# Side-chain substitutions in a nanobody directed at a DUF2019 domain

A binding site rich in charged residues poses a problem of solvation: polar groups give up water when they are covered, and the binder must repay that cost with hydrogen bonds, salt bridges and nonpolar contact. The site studied here, on a DUF2019 domain-containing protein from Gammaproteobacteria, was of this kind, with aliphatic side chains scattered among acidic and basic ones on helices and loops. All structures and binding effects described here were predicted by computation rather than measured.

Target sequence: MAISEGDWNKFKELRKIALERFHLGVLSNAKSVSENEALSPVNRYRTLCRLVMGRDKDIVRIFDGFSRSWALDSLALMVAHDLLTDTELEVLSEGARDAISYAVRQPYEINWVDLPESAP

Starting nanobody (VHH): EVQLVESGGGVVQPGGSLRLSCAASGFTFSIYPMYWYRQAAGIERELIASITGRGIKLYVDSVKGRFTISRDNSENTMYLQMNSLRAEDTGLYYCAADKRSRITAFSGRDQLYWGQGTLVTVSS

In silico complex, binder last:
């Protein structure tokens, strides 16, 4: 569905907000991984690798398609990844909000690695 | 607890200017998005501007170019500079905060905290 010029201009600003939050969220998760003393240093390292590599794929999926034809799909992904508040979305037209209303928020959760060191 | 106190409302002529302030307390002001809403008589509150903790601003079309949102994180205060005021800008202006941002620490759904409002009247 084509995005209006007004909504395209809002998308550009909303994308800046979402992208910054994406990076801040990854950095916050990396801190949590590093500080989790319940896991061995090797499992913290493996979790950190999984986090960064997985989130690098996510950033491409959400943000790489910077075009008017992709903007509404990208907004829906930003909402689904919990990167924009409902209040911030109010700057969009009703049509744009309706077009992305199907998005269900699924905040990122760390995929912890908890493998045994080695078998005897 | 979260407290938001608006000030700076008043009566002005069309074309005039006002600067609203929102003093905030009870949360780490610098990390949460803040909002200005307004409510005209008989209408639901509407968002007019937002600002992230790091200063990225959004405006609705009816105020863009005339209003400027800003924040001073050292003073825990958000501002709305309103220029070129029109009769249709008359209403109660509320600041709001989203203390439970889901961005850096998941804590729940949209939970806005509201001030009491400050009245802006634009009349000749």
């Amino acid at each position: 569905m084509a995005i209006s010029e007004g909504d395209w201009n809002k998308f550009k600003e909303l994308r800046k907000i979402a992208l910054e939050r994406f990076h801040l969220g990854v950095l916050s998760n990396a801190k949590s991984v590093s500080e989790n003393e319940a896991l061995s240093p090797v499992n913290r390292y493996r979790t950190l690798c999984r986090l960064v590599m997985g989130r690098d794929k996510d950033i491409v999926r959400i943000f790489d398609g910077f075009s008017r034809s992709w903007a509404l799909d990208s907004l829906a992904l930003m909402v689904a990844h919990d990167l924009l508040t409902d209040t911030e979305l109010e700057v969009l037209s009703e049509g744009a909000r309706d077009a992305i209303s199907y998005a269900v928020r699924q905040p990122y959760e760390i995929n912890w690695v908890d493998l045994p060191e080695s078998a005897p | 607890e979260v407290q938001l106190v608006e000030s700076g409302g008043g009566v002005v002529q069309p074309g005039g200017s006002l600067r609203l302030s929102c003093a905030a307390s009870g949360f780490t002001f610098s990390i949460y998005p803040m909002y200005w809403y307004r409510q005209a008589a008989g209408i639901e509150r509407e968002l007019i501007a937002s600002i992230t903790g790091r200063g990225i601003k959004l405006y609705v079309d009816s105020v863009k170019g005339r209003f400027t949102i800003s924040r001073d994180n050292s003073e825990n205060t958000m501002y709305l500079q309103m220029n070129s005021l029109r009769a249709e800008d008359t209403g109660l202006y509320y600041c709001a905060a989203d203390k439970r941002s889901r961005i850096t620490a998941f804590s729940g759904r949209d939970q806005l905290y509201w001030g009491q409002g400050t009245l802006v009247t634009v009349s000749s």

Residues were numbered sequentially along each chain, not by an antibody scheme. In the starting model, binder Thr52, Ile56 and Leu58 of CDR2 gathered around target Ile17, while binder Tyr35, Tyr37 and Leu47 lay against target Thr87. Binder Arg54, Asp61 and Arg102 formed salt bridges with target Glu20, Lys10 and Asp82, respectively. Each variant was made from, and compared with, the best design so far, termed the working design.

## 1. Arg54Thr

Predicted binding under Arg54Thr was greatly improved. In CDR2, the salt bridge from arginine to target Glu20 gave way to a hydrogen bond from threonine, which still rested against the glutamate. A short side chain has less mobility to lose on binding, which may have outweighed the loss of the ion pair. This variant became the working design.

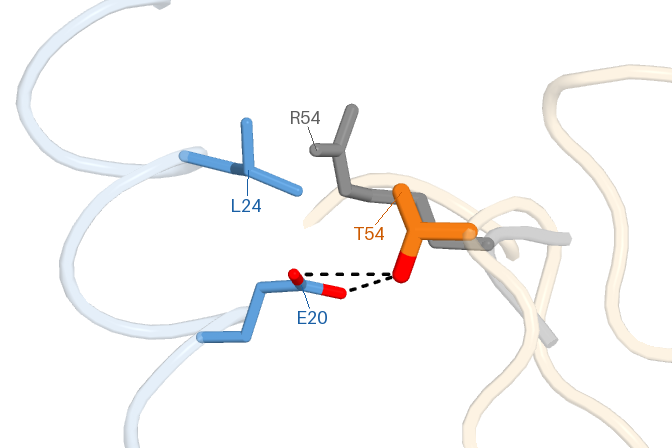
Arg54Thr beside target Glu20 and Leu24, with the old side chain in gray, the new one in orange and target residues in blue. Throughout, dashed lines are the polar contacts of just the one model drawn; the text counts only contacts that most of the models share.

## 2. Ile103Asn + Asp110Leu

Compared with the working design, the binder carrying Ile103Asn + Asp110Leu showed a large loss of predicted affinity. In CDR3, position 103 lost its marginal contacts with target Arg21, Gly25 and Asp82. Leu110 lay against target Asp86 and Thr87, removing a like-charge pairing with Asp86 but also a hydrogen bond to its backbone, and binder Leu47 parted from target Glu90. Either substitution could have been responsible, and neither was kept.

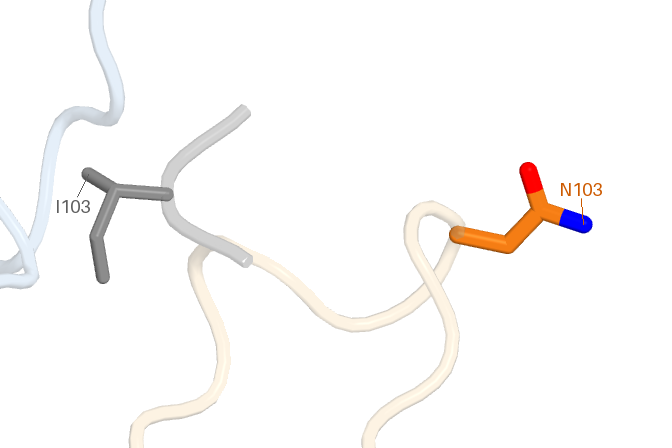
Ile103Asn, with the old binder laid onto the new pose and no target residue near enough to draw.

## 3. Asp98Leu + Arg100Asn

With Asp98Leu + Arg100Asn in place, the target was predicted to be engaged far worse than by the working design. Both original CDR3 residues had only grazed target Thr85. The variant could not be placed reliably on the target, so its contacts offered no explanation, and it was set aside.

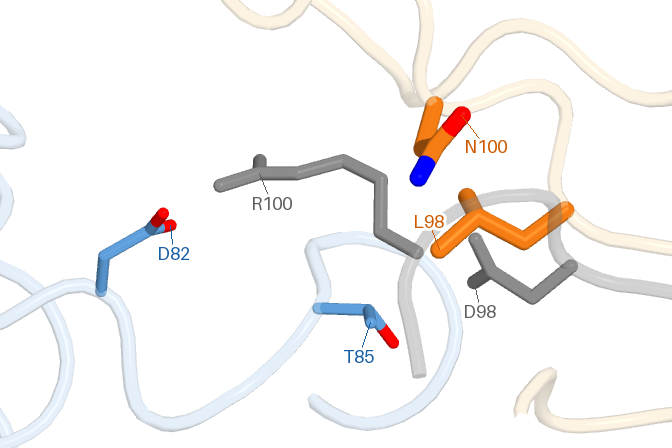
Asp98Leu + Arg100Asn with target Asp82 and Thr85.

## 4. Asp98Pro + Ile103Val + Asp110Gly

Versus the working design, Asp98Pro + Ile103Val + Asp110Gly was predicted to bind better. Positions 98 and 103 lost their faint target contacts, and Gly110 only brushed target Asp86, without the aspartate's hydrogen bond or like charge. Elsewhere, binder Tyr37 gained a hydrogen bond to target Thr87 and packing against Glu90, and binder Lys64 formed a salt bridge with target Glu13. Reduced repulsion or a reshaped CDR3 may have helped, although no single substitution could be credited. All three were carried forward.

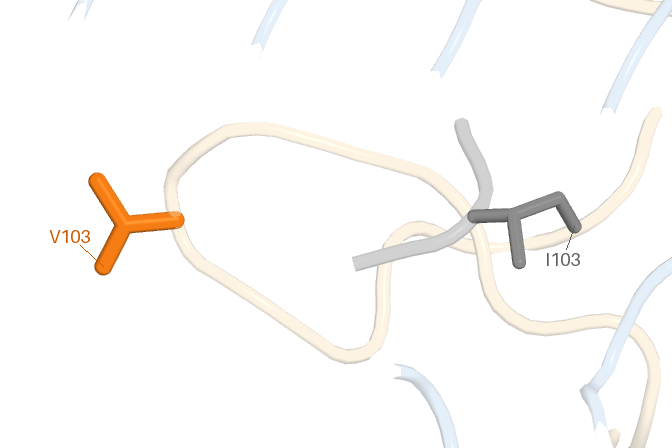
Ile103Val, with the old binder laid onto the new pose and no target residue near enough to draw.

## 5. Pro98Leu

When Pro98Leu was made, computed binding went down sharply. Unlike proline, leucine reached target Thr85, and binder Phe106 gained contact with target Leu83, but binder Tyr37 lost its packing against target Glu90. The added contacts may have come at the expense of a loop shape that proline supported. Pro98 was retained.

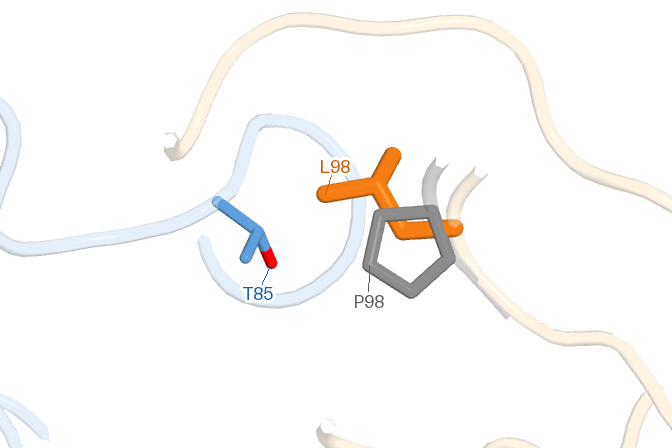
Pro98Leu with target Thr85.

## 6. Ser30Asn + Tyr35Thr + Ser101Pro

In the modelled complex, Ser30Asn + Tyr35Thr + Ser101Pro was a strongly affinity-reducing change. Positions 30 and 101 made no persistent target contact before or after. Thr35 in CDR1 still met target Thr87 but lacked the tyrosine's hydrogen bond to Thr85, and the backbone hydrogen bond between binder Gly108 and target Asp86 disappeared. Threonine's shorter reach was a plausible cause, though Pro101 could also have distorted CDR3. The variant was discarded.

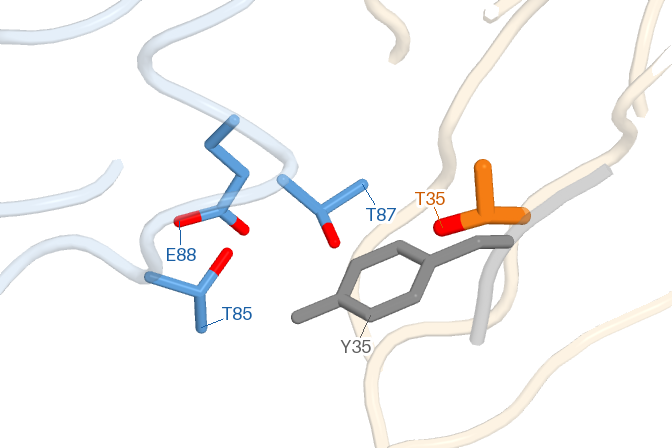
Tyr35Thr with target Thr85, Thr87 and Glu88.

## 7. Tyr32Val

Predicted binding under Tyr32Val was essentially preserved. Neither residue at this CDR1 position held a stable contact with the target, which suggested that the ring contributed little. The working design kept Tyr32.

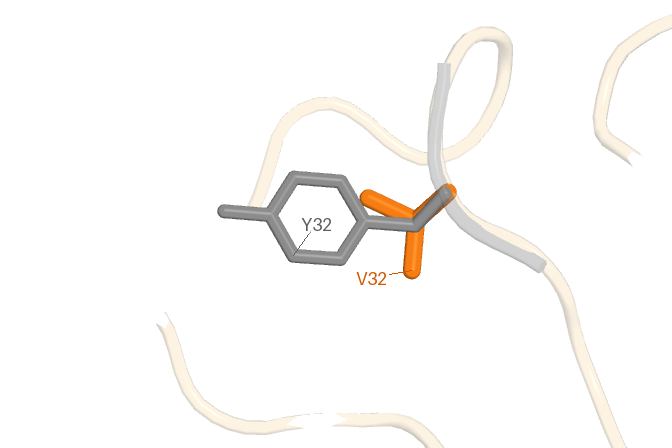
Tyr32Val, with no target residue near enough to draw.

## 8. Thr54Asn + Phe106Tyr + Gly108Arg

Relative to the working design, the binder carrying Thr54Asn + Phe106Tyr + Gly108Arg showed a large loss of computed affinity. All three positions had been engaged: Thr54 with target Glu20, Phe106 with target Arg21 and Thr85, and Gly108, through backbone hydrogen bonds, with target Asp82, Asp86 and Arg105. No dependable arrangement of the new complex emerged, so the loss could not be apportioned, and the variant was dropped.

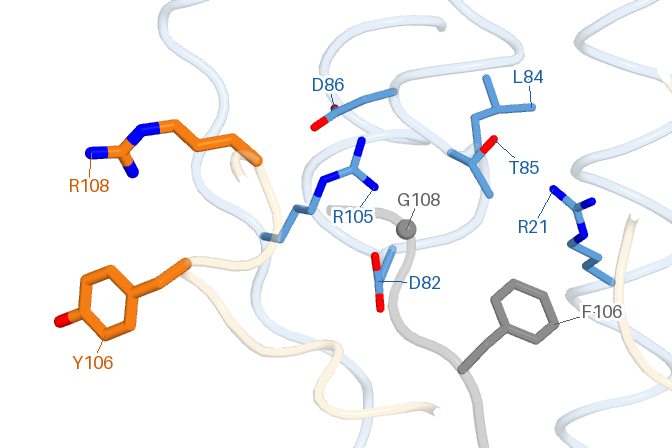
Gly108Arg and Phe106Tyr laid onto the earlier design's pose, with target Arg21, Asp82, Leu84, Thr85, Asp86 and Arg105.

## 9. Gly110Phe

With Gly110Phe in place, predicted engagement of the target was far worse. Glycine had lain just within reach of target Asp86, whereas the variant's binding geometry was uncertain. The ring may have been too bulky, or the loop may have relied on backbone angles that favor glycine. Gly110 stayed.

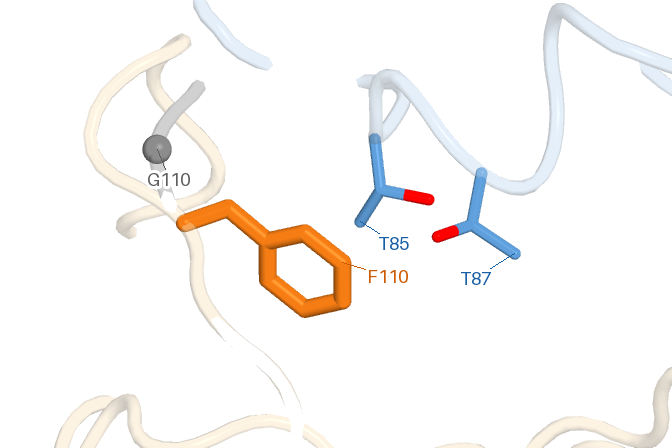
Gly110Phe with target Thr85 and Thr87.

## 10. Gly108Ala

Versus the working design, Gly108Ala was predicted to bind far worse. Alanine touched target Arg105 but lost glycine's backbone hydrogen bonds to target Asp82, Asp86 and Arg105. Binder Tyr37 also lost its hydrogen bond to target Thr87 and its packing against Glu90, and binder Leu58 left target Leu14. The methyl group apparently disturbed a polar network without offering a replacement bond, and it was not kept.

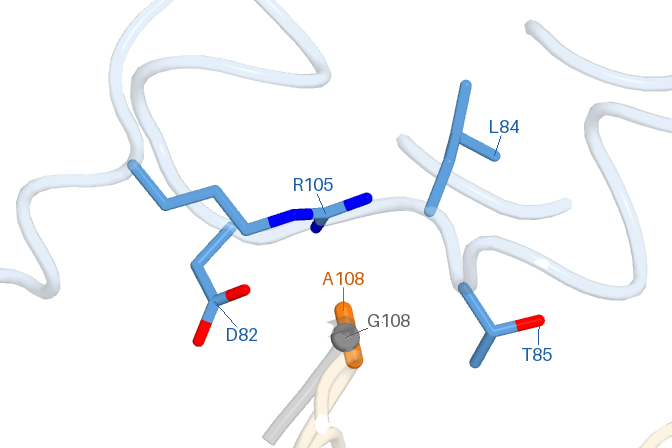
Gly108Ala with target Asp82, Leu84, Thr85 and Arg105.

## 11. Gly53Ser + Pro98Leu

When Gly53Ser + Pro98Leu was introduced, predicted binding fell steeply. Position 53 had no lasting target contact in either form, and Leu98 only skimmed target Thr85. Binder Phe106 gained contact with target Asp82 and Leu83, while binder Tyr37 and Leu58 suffered the same losses as in variant 10. Because Pro98Leu alone had been strongly unfavorable, it was the likelier cause. Neither substitution was adopted.

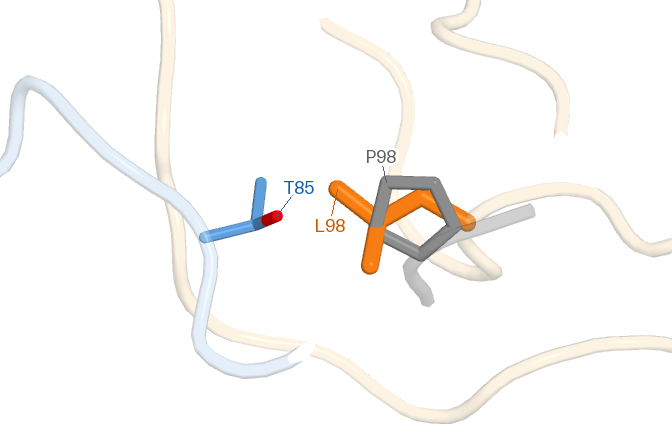
Pro98Leu with target Thr85.

## 12. Gly108Arg

Gly108Arg was computed to be a strongly affinity-reducing change. Glycine's backbone had bonded to target Asp82, Asp86 and Arg105, but the variant yielded no trustworthy pose. Despite the nearby carboxylates, arginine may have been too long, or repelled by target Arg105. This substitution, which was rejected, could alone have accounted for the result of variant 8.

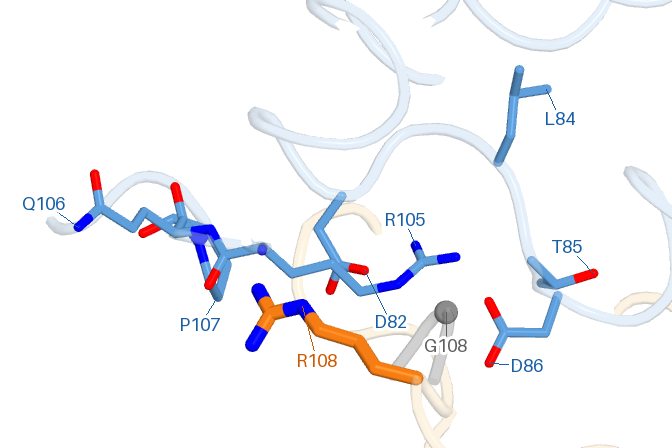
Gly108Arg laid onto the earlier design's pose, with target Asp82, Leu84, Thr85, Asp86, Arg105, Gln106 and Pro107.

## 13. Arg100Asn + Gly108Thr

Predicted binding under Arg100Asn + Gly108Thr was improved. Thr108 kept the backbone hydrogen bond with target Asp86, hydrogen-bonded to target Asp82 and Arg105, and added close contact with target Asp82, Thr85 and Arg105. Binder Val103 reached target Pro107, although binder Lys64 lost its salt bridge to target Glu13.

Unlike alanine, threonine offers a hydroxyl along with modest bulk, so it could plausibly fill space while satisfying polar neighbors. Position 100 made no consistent target contact in either form, making Thr108 the likelier contributor, though it was not tested alone. Both substitutions entered the working design.

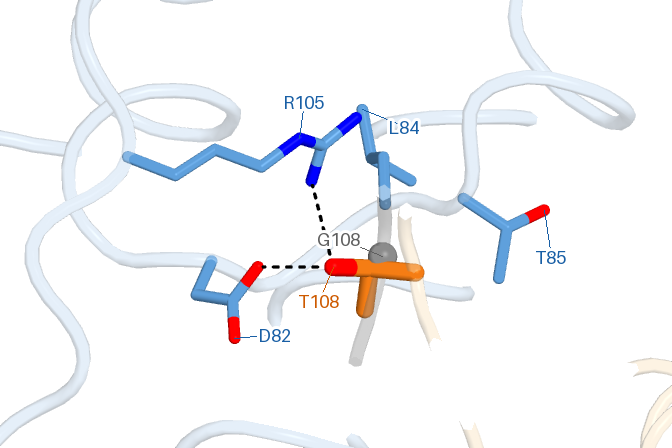
Gly108Thr with target Asp82, Leu84, Thr85 and Arg105.

## 14. Thr54Arg + Thr108Ser

Compared with the working design, the binder carrying Thr54Arg + Thr108Ser showed a large loss of predicted affinity. Arg54 restored the salt bridge to target Glu20, reversing the favorable change of variant 1. Ser108 lost threonine's hydrogen bonds and made only slight contact with target Asp82 and Arg105, while binder Val103 and Phe106 parted from target Pro107 and Thr85, respectively. Threonine's methyl group may have held its hydroxyl in position, but the two substitutions' effects could not be separated. Both threonines were retained.

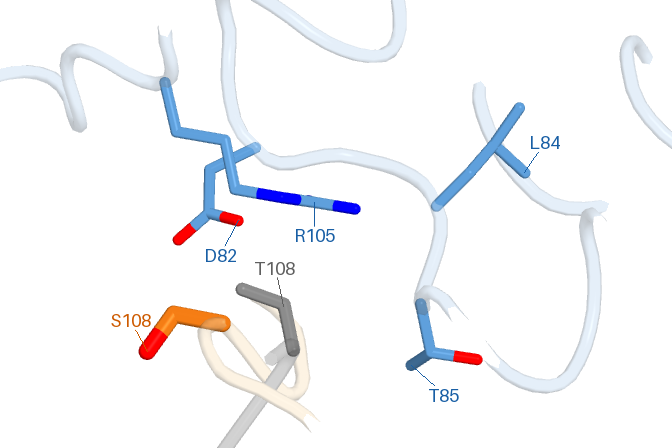
Thr108Ser with target Asp82, Leu84, Thr85 and Arg105.

## 15. Gly110Ala

With Gly110Ala in place, the target was expected to be engaged far worse. In the working design, the Gly110 backbone now hydrogen-bonded to target Asp86, whereas the variant could not be positioned with confidence. That even a methyl group was unfavorable suggested a tight fit or a glycine-dependent turn in this version of the loop. Glycine was kept.

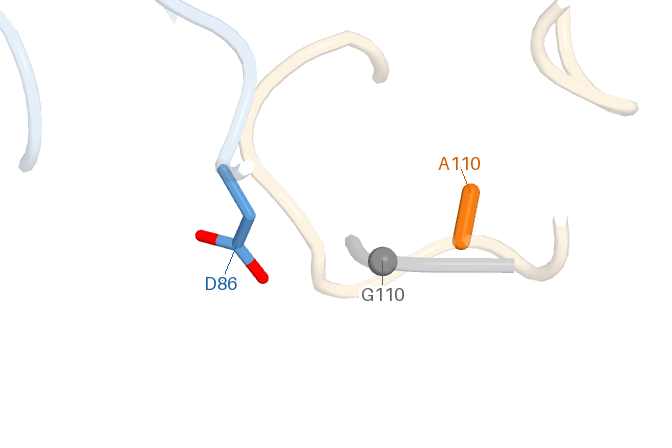
Gly110Ala laid onto the earlier design's pose, with target Asp86.

## The final design and the preferences of the site

The best design was variant 13, which differed from the start by Arg54Thr + Asp98Pro + Arg100Asn + Ile103Val + Gly108Thr + Asp110Gly. It was predicted to bind far better than the starting nanobody, and its interface was modelled with confidence.

Final sequence: EVQLVESGGGVVQPGGSLRLSCAASGFTFSIYPMYWYRQAAGIERELIASITGTGIKLYVDSVKGRFTISRDNSENTMYLQMNSLRAEDTGLYYCAAPKNSRVTAFSTRGQLYWGQGTLVTVSS

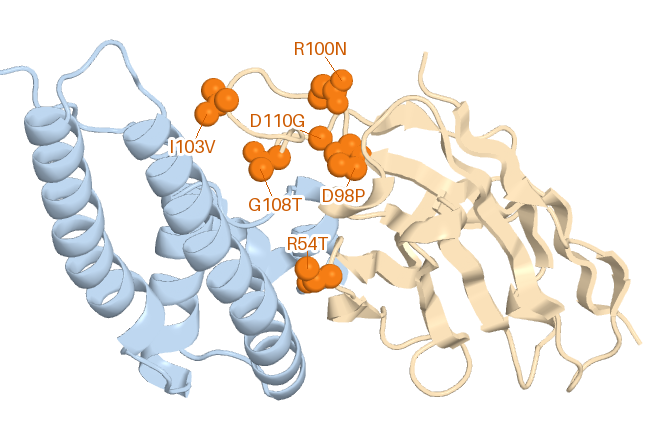
The final complex, with the target in pale blue, the binder in pale orange and the side chains that differ from the start as orange spheres.

Three groups of binder residues carried the interface. In CDR2, Thr52, Ile56 and Leu58 covered the helical surface around target Ile17, flanked by Thr54 at target Glu20 and by Tyr59 and framework Asp61 at target Lys10. Binder Tyr35, Tyr37 and Leu47 addressed target Thr85, Thr87 and Glu90. In CDR3, Val103, Phe106 and residues 108 to 110 met target Arg21, Asp82, Thr85, Asp86, Arg105 and Pro107. Many of these positions were never varied, so their roles rested on the model alone.

The predictions favored compact hydrogen-bonding side chains against the target's charges: threonine at binder position 54 and, less directly, at 108. They also favored glycine at 110, proline over leucine at 98 and, tentatively, a long hydrogen-bonding tyrosine at 35. They disfavored arginine at 54 or 108 despite the acidic surroundings, alanine at 108, and alanine or phenylalanine at 110. More generally, they favored designs that added contact while preserving the backbone hydrogen bonding to target Asp86 and the framework packing against target Glu90.